Designing a helical binder for a Clostridium WXG100 protein

The site on this Clostridium WXG100 family type VII secretion target poses a problem of mixed chemistry. Its helices present leucines, isoleucines and aromatic rings among lysines and glutamates, so a binder must cover nonpolar surface without stranding polar groups away from water. All the complexes described here are modeled, and every binding outcome is a prediction drawn from them.

Target sequence: MEVIYMSNEINIKSDVFYEVVSLLKQINISLNYSINKINNEGNKLANTWDSKSGSNFNEKHKKLISNMKLLSNGIGDLAVELNNINSIYEETDNLISSKISF

Starting binder, 76 residues: MSDKKSKRIRRKYERLLVLLSMIKNVDKEIKELKEDVKKEDDDDPNADKFFGPLEEAIDIIEFIKDFLIFQFEKDD

In silico complex, binder last:
């Protein structure tokens, strides 16, 4: 999967925790890209339909975009929260590692 | 000590449950919208341009779902 290339090359500083945060960031980017594409193509499609079916589609399309944005924001928020926790732990580990050196 | 750790675990659990609920809603809405487009005009070339990004989103959403479920099982 093209979006995952960077996560496969980035195995920095730690194990699973950094991988999880990196993956959530990649998912957030990929989802936002898809939201934009769906929004653009759905708007074009809605413009070709002037029937009551077009109105019903537009309503559902707008609702879908809104809910996808909420999901994307939720994923982004989770990544930020986990990254903040990891930054605190890593700073402590770095201080200990510089003295003990495993 | 134990109270702070327990509170953080509960908050993560609640956040994961909210995300799984959002995924369920989006998945349902995508499927319903695809059906409506097919019902209205299955042969419309613009429908194909719309279905491509929807299928990509479904793949991403399913990947997120599987990942989050895996994290729940791992944190048991």
């Amino acid at each position: 999967m093209e979006v995952i290339y960077m996560s496969n090359e980035i195995n920095i500083k730690s194990d699973v925790f950094y991988e999880v945060v990196s993956l959530l960031k990649q998912i957030n980017i990929s989802l936002n890209y898809s939201i934009n594409k769906i929004n653009n193509e759905g708007n074009k499609l809605a413009n070709t339909w002037d029937s009551k079916s077009g109105s019903n589609f537009n309503e559902k399309h707008k609702k879908l975009i809104s809910n996808m944005k909420l999901l994307s924001n939720g994923i982004g928020d989770l990544a930020v929260e986990l990254n903040n926790i990891n930054s605190i732990y890593e700073e402590t580990d770095n201080l200990i590692s510089s003295k003990i050196s495993f | 000590m134990s109270d702070k750790k327990s509170k953080r675990i509960r908050r993560k659990y609640e956040r994961l449950l909210v995300l799984l609920s959002m995924i369920k809603n989006v998945d349902k809405e995508i499927k319903e919208l695809k059906e409506d487009v097919k019902k209205e005009d299955d042969d419309d070339p613009n429908a194909d341009k719309f279905f491509g990004p929807l299928e990509e989103a479904i793949d991403i959403i399913e990947f997120i779902k599987d990942f989050l479920i895996f994290q729940f099982e791992k944190d048991d």

The binder lays two helices against the site. Each mutant is compared with the parent sequence, meaning the best binder so far, which changes only when a mutant scores above it.

Mutating binder Phe67 to Glu leaves predicted binding about the same. The ring lies against target Val20, Leu23 and Leu24, whereas glutamate keeps only Leu23, so this patch seems to tolerate some lost packing.

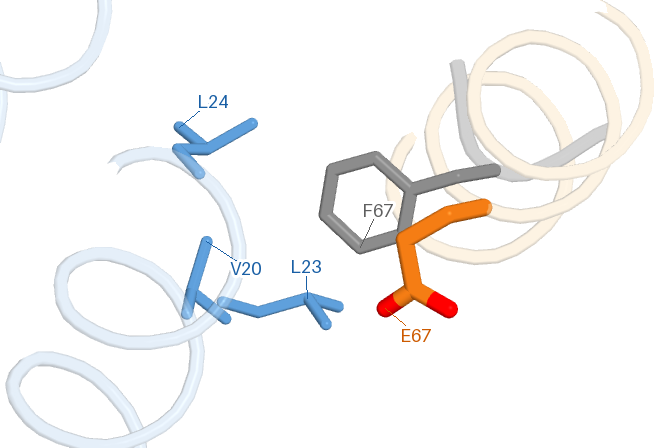
Phe67 to Glu beside target Val20, Leu23 and Leu24, with the old side chain gray, the new one orange and target residues blue. These views use one predicted model apiece and draw its polar contacts as dashes; the discussion ignores those that don't recur across predictions.

The mutant combining Arg15 to Trp, Glu29 to Leu and Ile60 to Lys scores below the parent. Position 15 gives up a salt bridge to target Glu81, and position 29 a hydrogen bond to target Asn67. Lys60 hydrogen-bonds to target Ser30 but loses isoleucine's packing on Leu31. Any of these losses could be responsible.

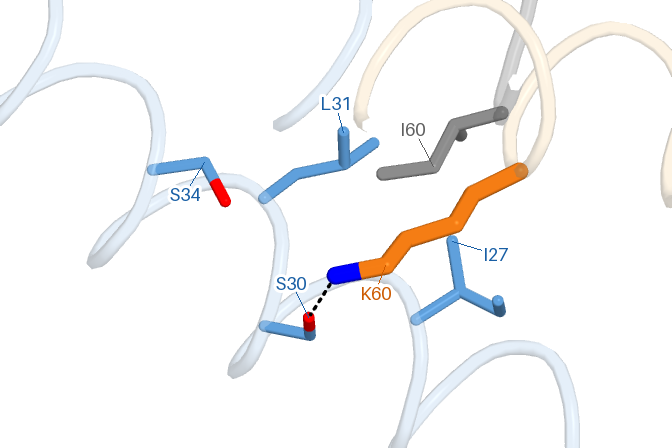
Ile60 to Lys beside target Ile27, Ser30, Leu31 and Ser34.

Arg8 to Asn, Leu33 to Ala and Asp36 to Leu together make little predicted difference. Position 8 has little contact to lose. Alanine largely withdraws from target Phe57 and His61, while Leu36 trades a salt bridge with target Lys60 for packing on Lys60 and Phe57. The new leucine may compensate for the one removed.

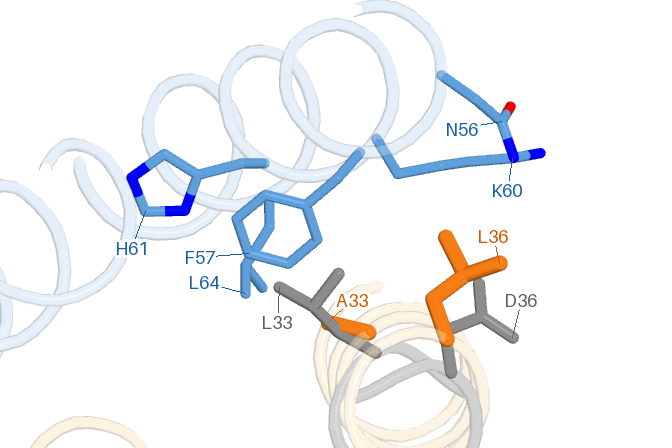
Asp36 to Leu and Leu33 to Ala beside target Asn56, Phe57, Lys60, His61 and Leu64.

With Leu16 to Ile, the mutant is expected to be a stronger binder and becomes the parent sequence. Neither side chain makes steady contact with the target in this comparison, so the contacts do not explain the gain.

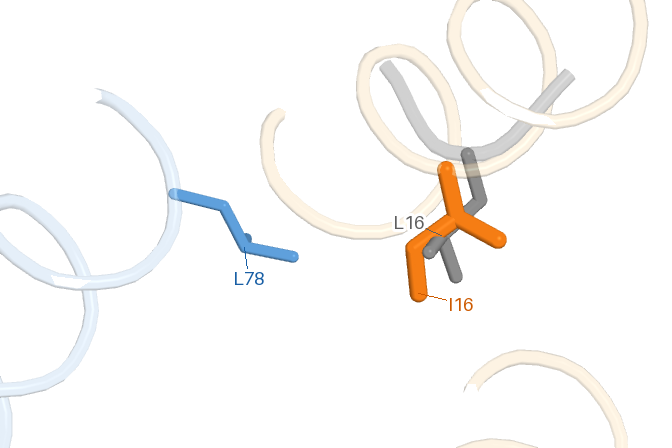
Leu16 to Ile near target Leu78.

Predicted binding is much weaker after Leu19 to Asn. Leucine fits against target Gly74, Ile75 and Leu78, but asparagine keeps only Gly74, and the binder shifts. Glycine leaves a hollow on a helix surface, and placing a polar amide in this nonpolar hollow probably costs hydrogen bonds to water.

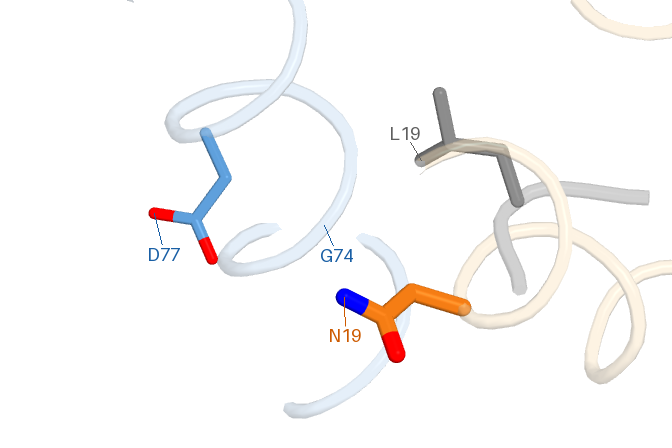
Leu19 to Asn beside target Gly74 and Asp77, with the old binder laid onto the new pose.

A mutant carrying Met22 to Phe, Asn46 to Val and Gln71 to Tyr scores level with the parent. Phe22 adds target Leu70 to its contact with Leu71. Val46 settles against target Lys44, Leu45 and Thr48, and Tyr71 hydrogen-bonds to target Glu19. Meanwhile binder Leu19 loses target Ile75 and Leu78, which may offset these additions.

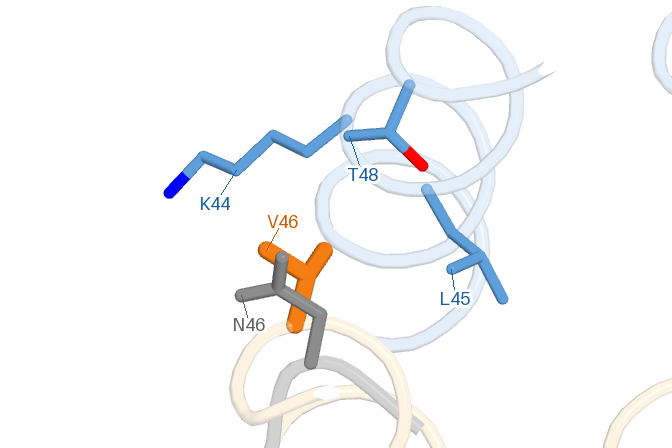
Asn46 to Val beside target Lys44, Leu45 and Thr48.

Combining Val26 to His, Leu33 to Tyr and Phe50 to Thr gives a mutant that scores far below the parent. The binder adopts a different pose, in which His26 loses target Met68 and Tyr33 lies against target Ile38 and Phe57. Phe50 spans target Ile38, Glu41, Gly42, Leu45 and Phe57, but the small threonine retains only Ile38, adding a backbone hydrogen bond with Ser34.

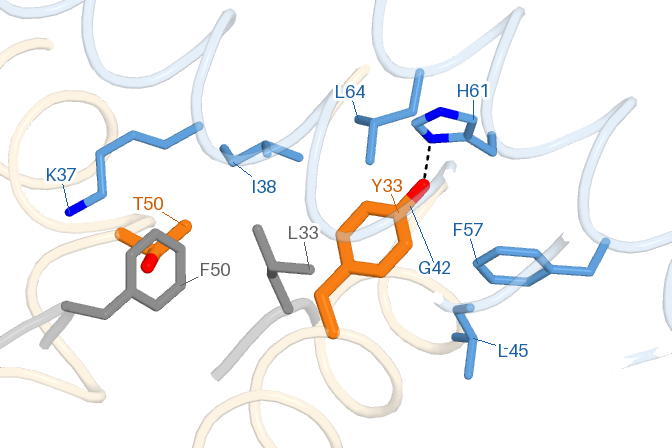
Phe50 to Thr and Leu33 to Tyr beside target Lys37, Ile38, Gly42, Leu45, Phe57, His61 and Leu64, with the old binder laid onto the new pose.

Leu33 to Tyr on its own is expected to be a much weaker binder. Leucine nestles among target Phe57, Lys60 and His61. Tyrosine hydrogen-bonds to His61 and reaches Leu64, but leaves Phe57, as does binder Phe50. The ring is probably too bulky here, and it could account for much of the preceding mutant's decline.

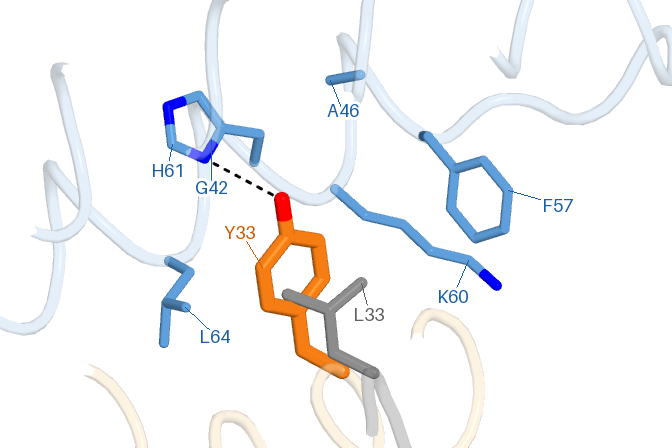
Leu33 to Tyr beside target Gly42, Ala46, Phe57, Lys60, His61 and Leu64.

Changing Phe63 to Asn has no clear effect on predicted binding. The ring's contacts with target Leu23 and Ile27 disappear without replacement. As with binder Phe67, aromatic packing at this end of the site appears dispensable.

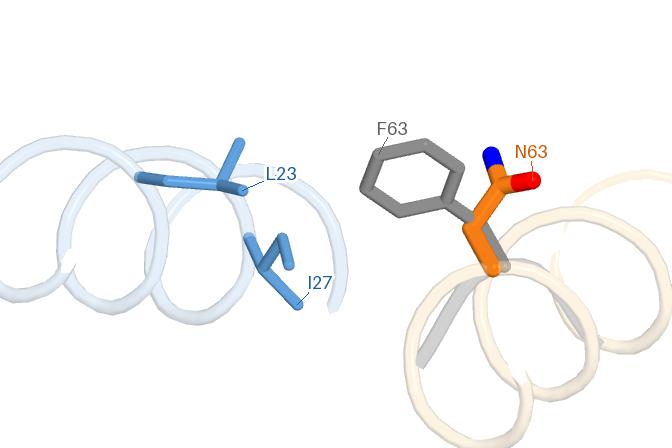
Phe63 to Asn beside target Leu23 and Ile27.

When Glu29 to Asp, Ile60 to Ala and Phe67 to His are made together, predicted binding is weaker. Asp29 preserves the hydrogen bond to target Asn67 and forms a salt bridge with Lys63. His67 loses target Leu24, and Ala60 loses target Ser30 and Leu31. Position 60 is a plausible cause, since both mutants replacing its isoleucine score lower, but neither isolates it.

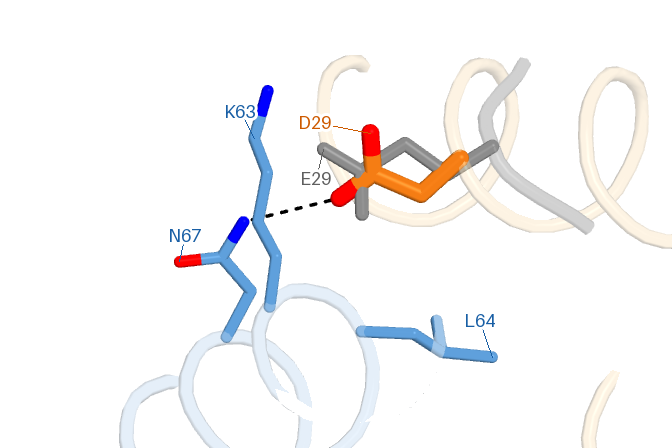
Glu29 to Asp beside target Lys63, Leu64 and Asn67.

The charge reversal Glu40 to Lys scores about the same as the parent. Both side chains rest on target Trp49 and Ser53. Lysine turns a repulsion from target Asp50 into a salt bridge but loses the hydrogen bond to Ser53, and the effects may cancel.

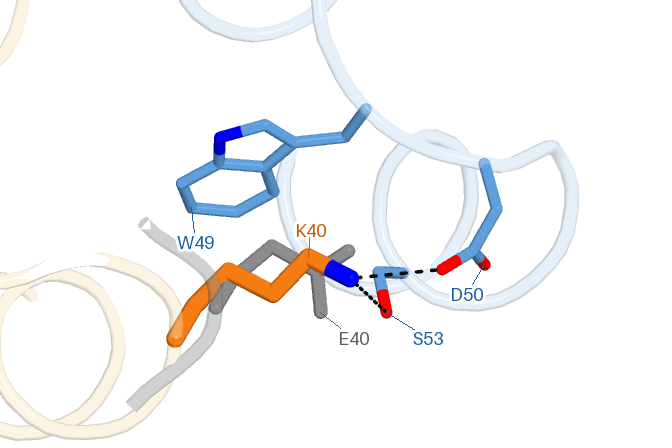
Glu40 to Lys beside target Trp49, Asp50 and Ser53.

With Arg15 to Phe, Leu33 to Asp and Glu56 to Leu, the mutant scores far below the parent. Its placement on the target is too uncertain to assign new contacts. The mutations remove the side chains that form salt bridges to target Glu81 and Lys37, and put a carboxylate where leucine meets target Phe57. Burying that charge would be costly, though its share of the loss is unknown.

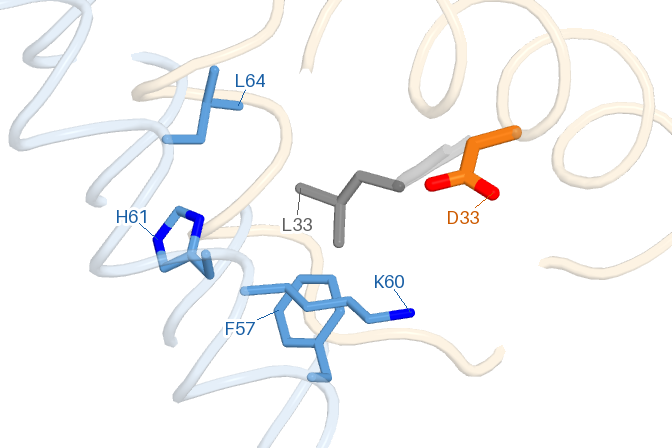
Leu33 to Asp beside target Phe57, Lys60, His61 and Leu64, with the mutant laid onto the earlier design's pose.

Asn46 to Arg leaves the prediction essentially unchanged. Asparagine only grazes target Leu45 and Thr48, and arginine leans on Thr48 without finding a charged partner. The position seems peripheral.

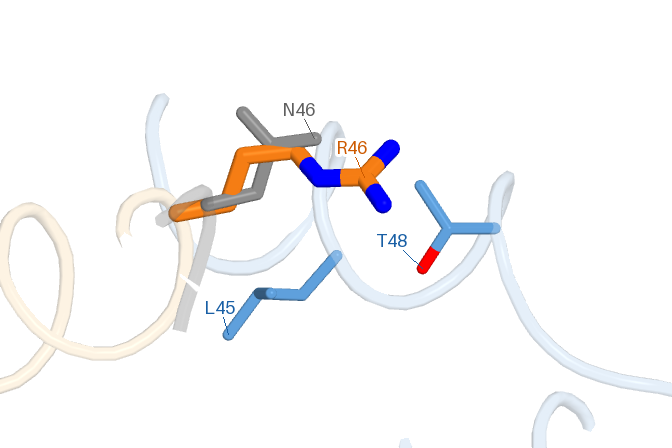
Asn46 to Arg beside target Leu45 and Thr48.

The mutant with Leu19 to Val is expected to bind about as well as the parent. Like asparagine, valine keeps target Gly74 and loses Ile75 and Leu78, while binder Leu68 now reaches that Leu78. The contrast with asparagine suggests that nonpolar character matters more here than length.

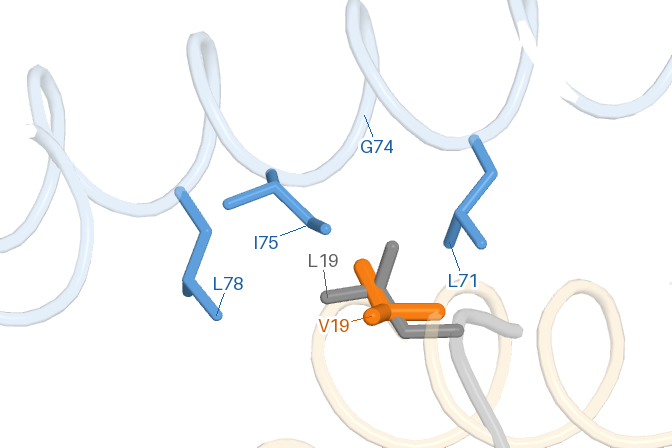
Leu19 to Val beside target Leu71, Gly74, Ile75 and Leu78.

Asp41 to Lys, Gln71 to Glu and Lys74 to Met together give stronger predicted binding, and all pass into the parent sequence. Where aspartate only brushes target Trp49, lysine lies against the ring and hydrogen-bonds to the backbone of Thr48, a good use of its hydrocarbon stem and amino tip. Glu71 sits more firmly on target Val20, and position 74 makes no steady contact before or after. Lys41 offers an appealing explanation, but it is not tested alone.

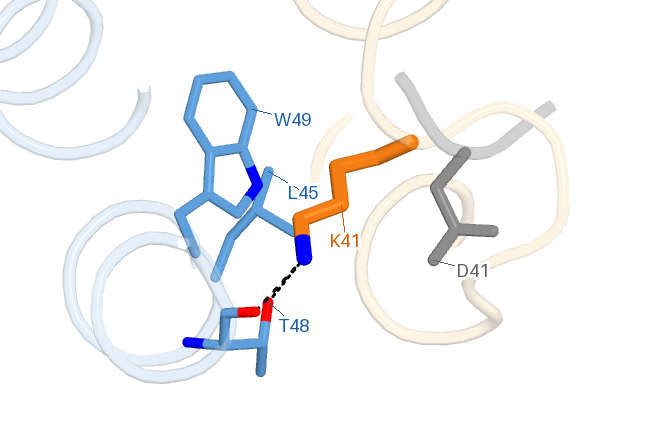
Asp41 to Lys beside target Leu45, Thr48 and Trp49.

A mutant with Lys49 to Ala, Phe63 to Gln and Glu73 to Pro scores on a par with this parent. Position 49 remains only loosely in touch with target Glu41, while positions 63 and 73 let go of target Ile27 and Tyr5, respectively. Binder Lys41 also loses its hydrogen bond to target Thr48 as binder Asn46 gains one, so that particular donor may be replaceable.

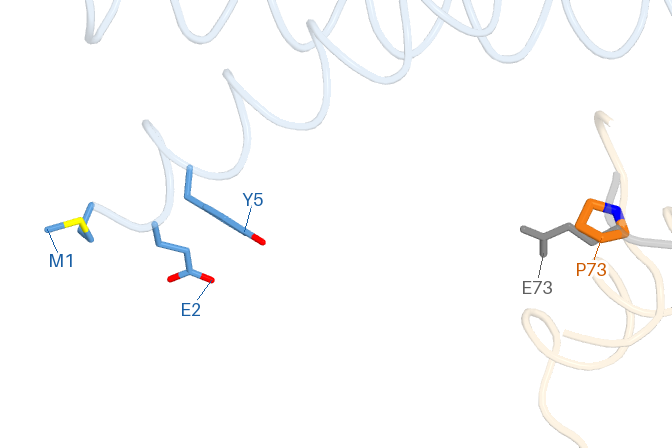
Glu73 to Pro beside target Met1, Glu2 and Tyr5.

Pairing Phe50 to Tyr with Ile64 to Ala yields a mutant that scores above the parent and replaces it. Tyrosine keeps the ring's contacts with target Ile38, Glu41, Gly42, Leu45 and Phe57, and adds packing and a hydrogen bond with His61. Ala64 still touches target Ile27, and binder Leu33 gains target Lys60 and Leu64. Adding a polar bond without sacrificing packing may explain the gain, although the alanine could also contribute.

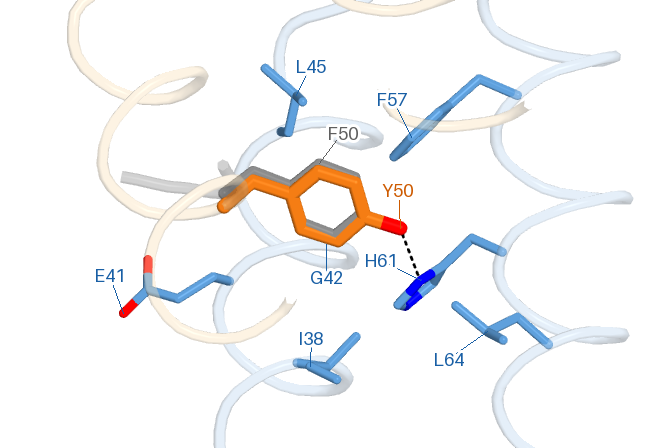
Phe50 to Tyr beside target Ile38, Glu41, Gly42, Leu45, Phe57, His61 and Leu64.

Val26 to Ile brings no appreciable change in predicted binding, so valine stays. The extra carbon reaches target Leu71 while contacts with Asn67 and Met68 persist, but binder Tyr50 loses its packing on target His61. Either branched side chain seems to fit.

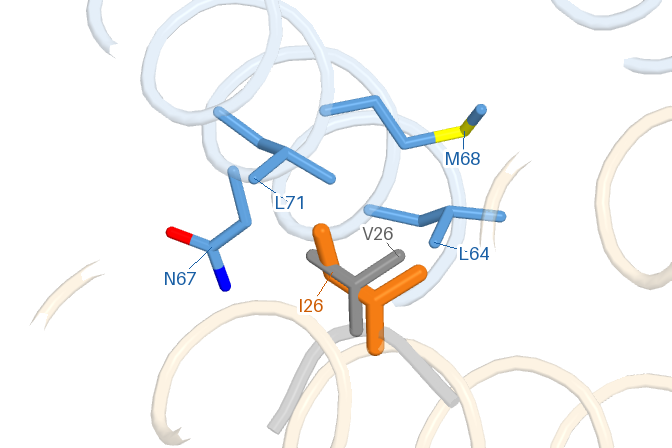
Val26 to Ile beside target Leu64, Asn67, Met68 and Leu71.

The best design therefore carries Leu16 to Ile, Asp41 to Lys, Phe50 to Tyr, Ile64 to Ala, Gln71 to Glu and Lys74 to Met. It is expected to be a much stronger binder than the starting design, and its interface is modeled with confidence. In this complex, binder Ile16 does touch target Leu78.

Final binder: MSDKKSKRIRRKYERILVLLSMIKNVDKEIKELKEDVKKEKDDDPNADKYFGPLEEAIDIIEFAKDFLIFEFEMDD

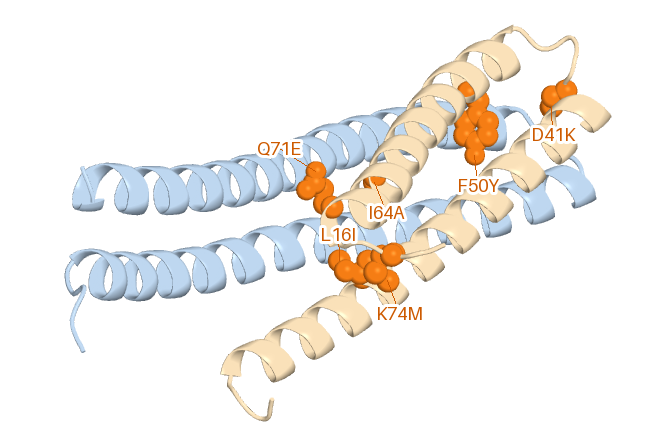
The whole final complex, with the target pale blue, the binder pale orange and side chains that differ from the start shown as orange spheres.

The predictions favor a binder whose first helix presents a nonpolar stripe to this target. Position 19 wants an aliphatic side chain, leucine or valine, over target Gly74. Valine or isoleucine at 26 suits target Met68, and leucine at 33 fits beside target Phe57 and His61. On the second helix, the favored design has a tyrosine at 50 that covers target Ile38 through Leu45 and bonds to His61, with isoleucine at 60 against target Leu31. Around this core it keeps Lys41 on target Trp49, Glu29 bonded to target Asn67, and Glu56 paired with target Lys37, although these choices and those at 50 and 60 are tested only in combination.

Binder positions 40, 46, 63 and 67 each accept a substitution with little predicted effect. The clearest things to avoid are a polar amide at 19 and a bulky tyrosine at 33. Combinations that put a charge at 33, shrink the ring at 50 or replace the isoleucine at 60 are also disfavored.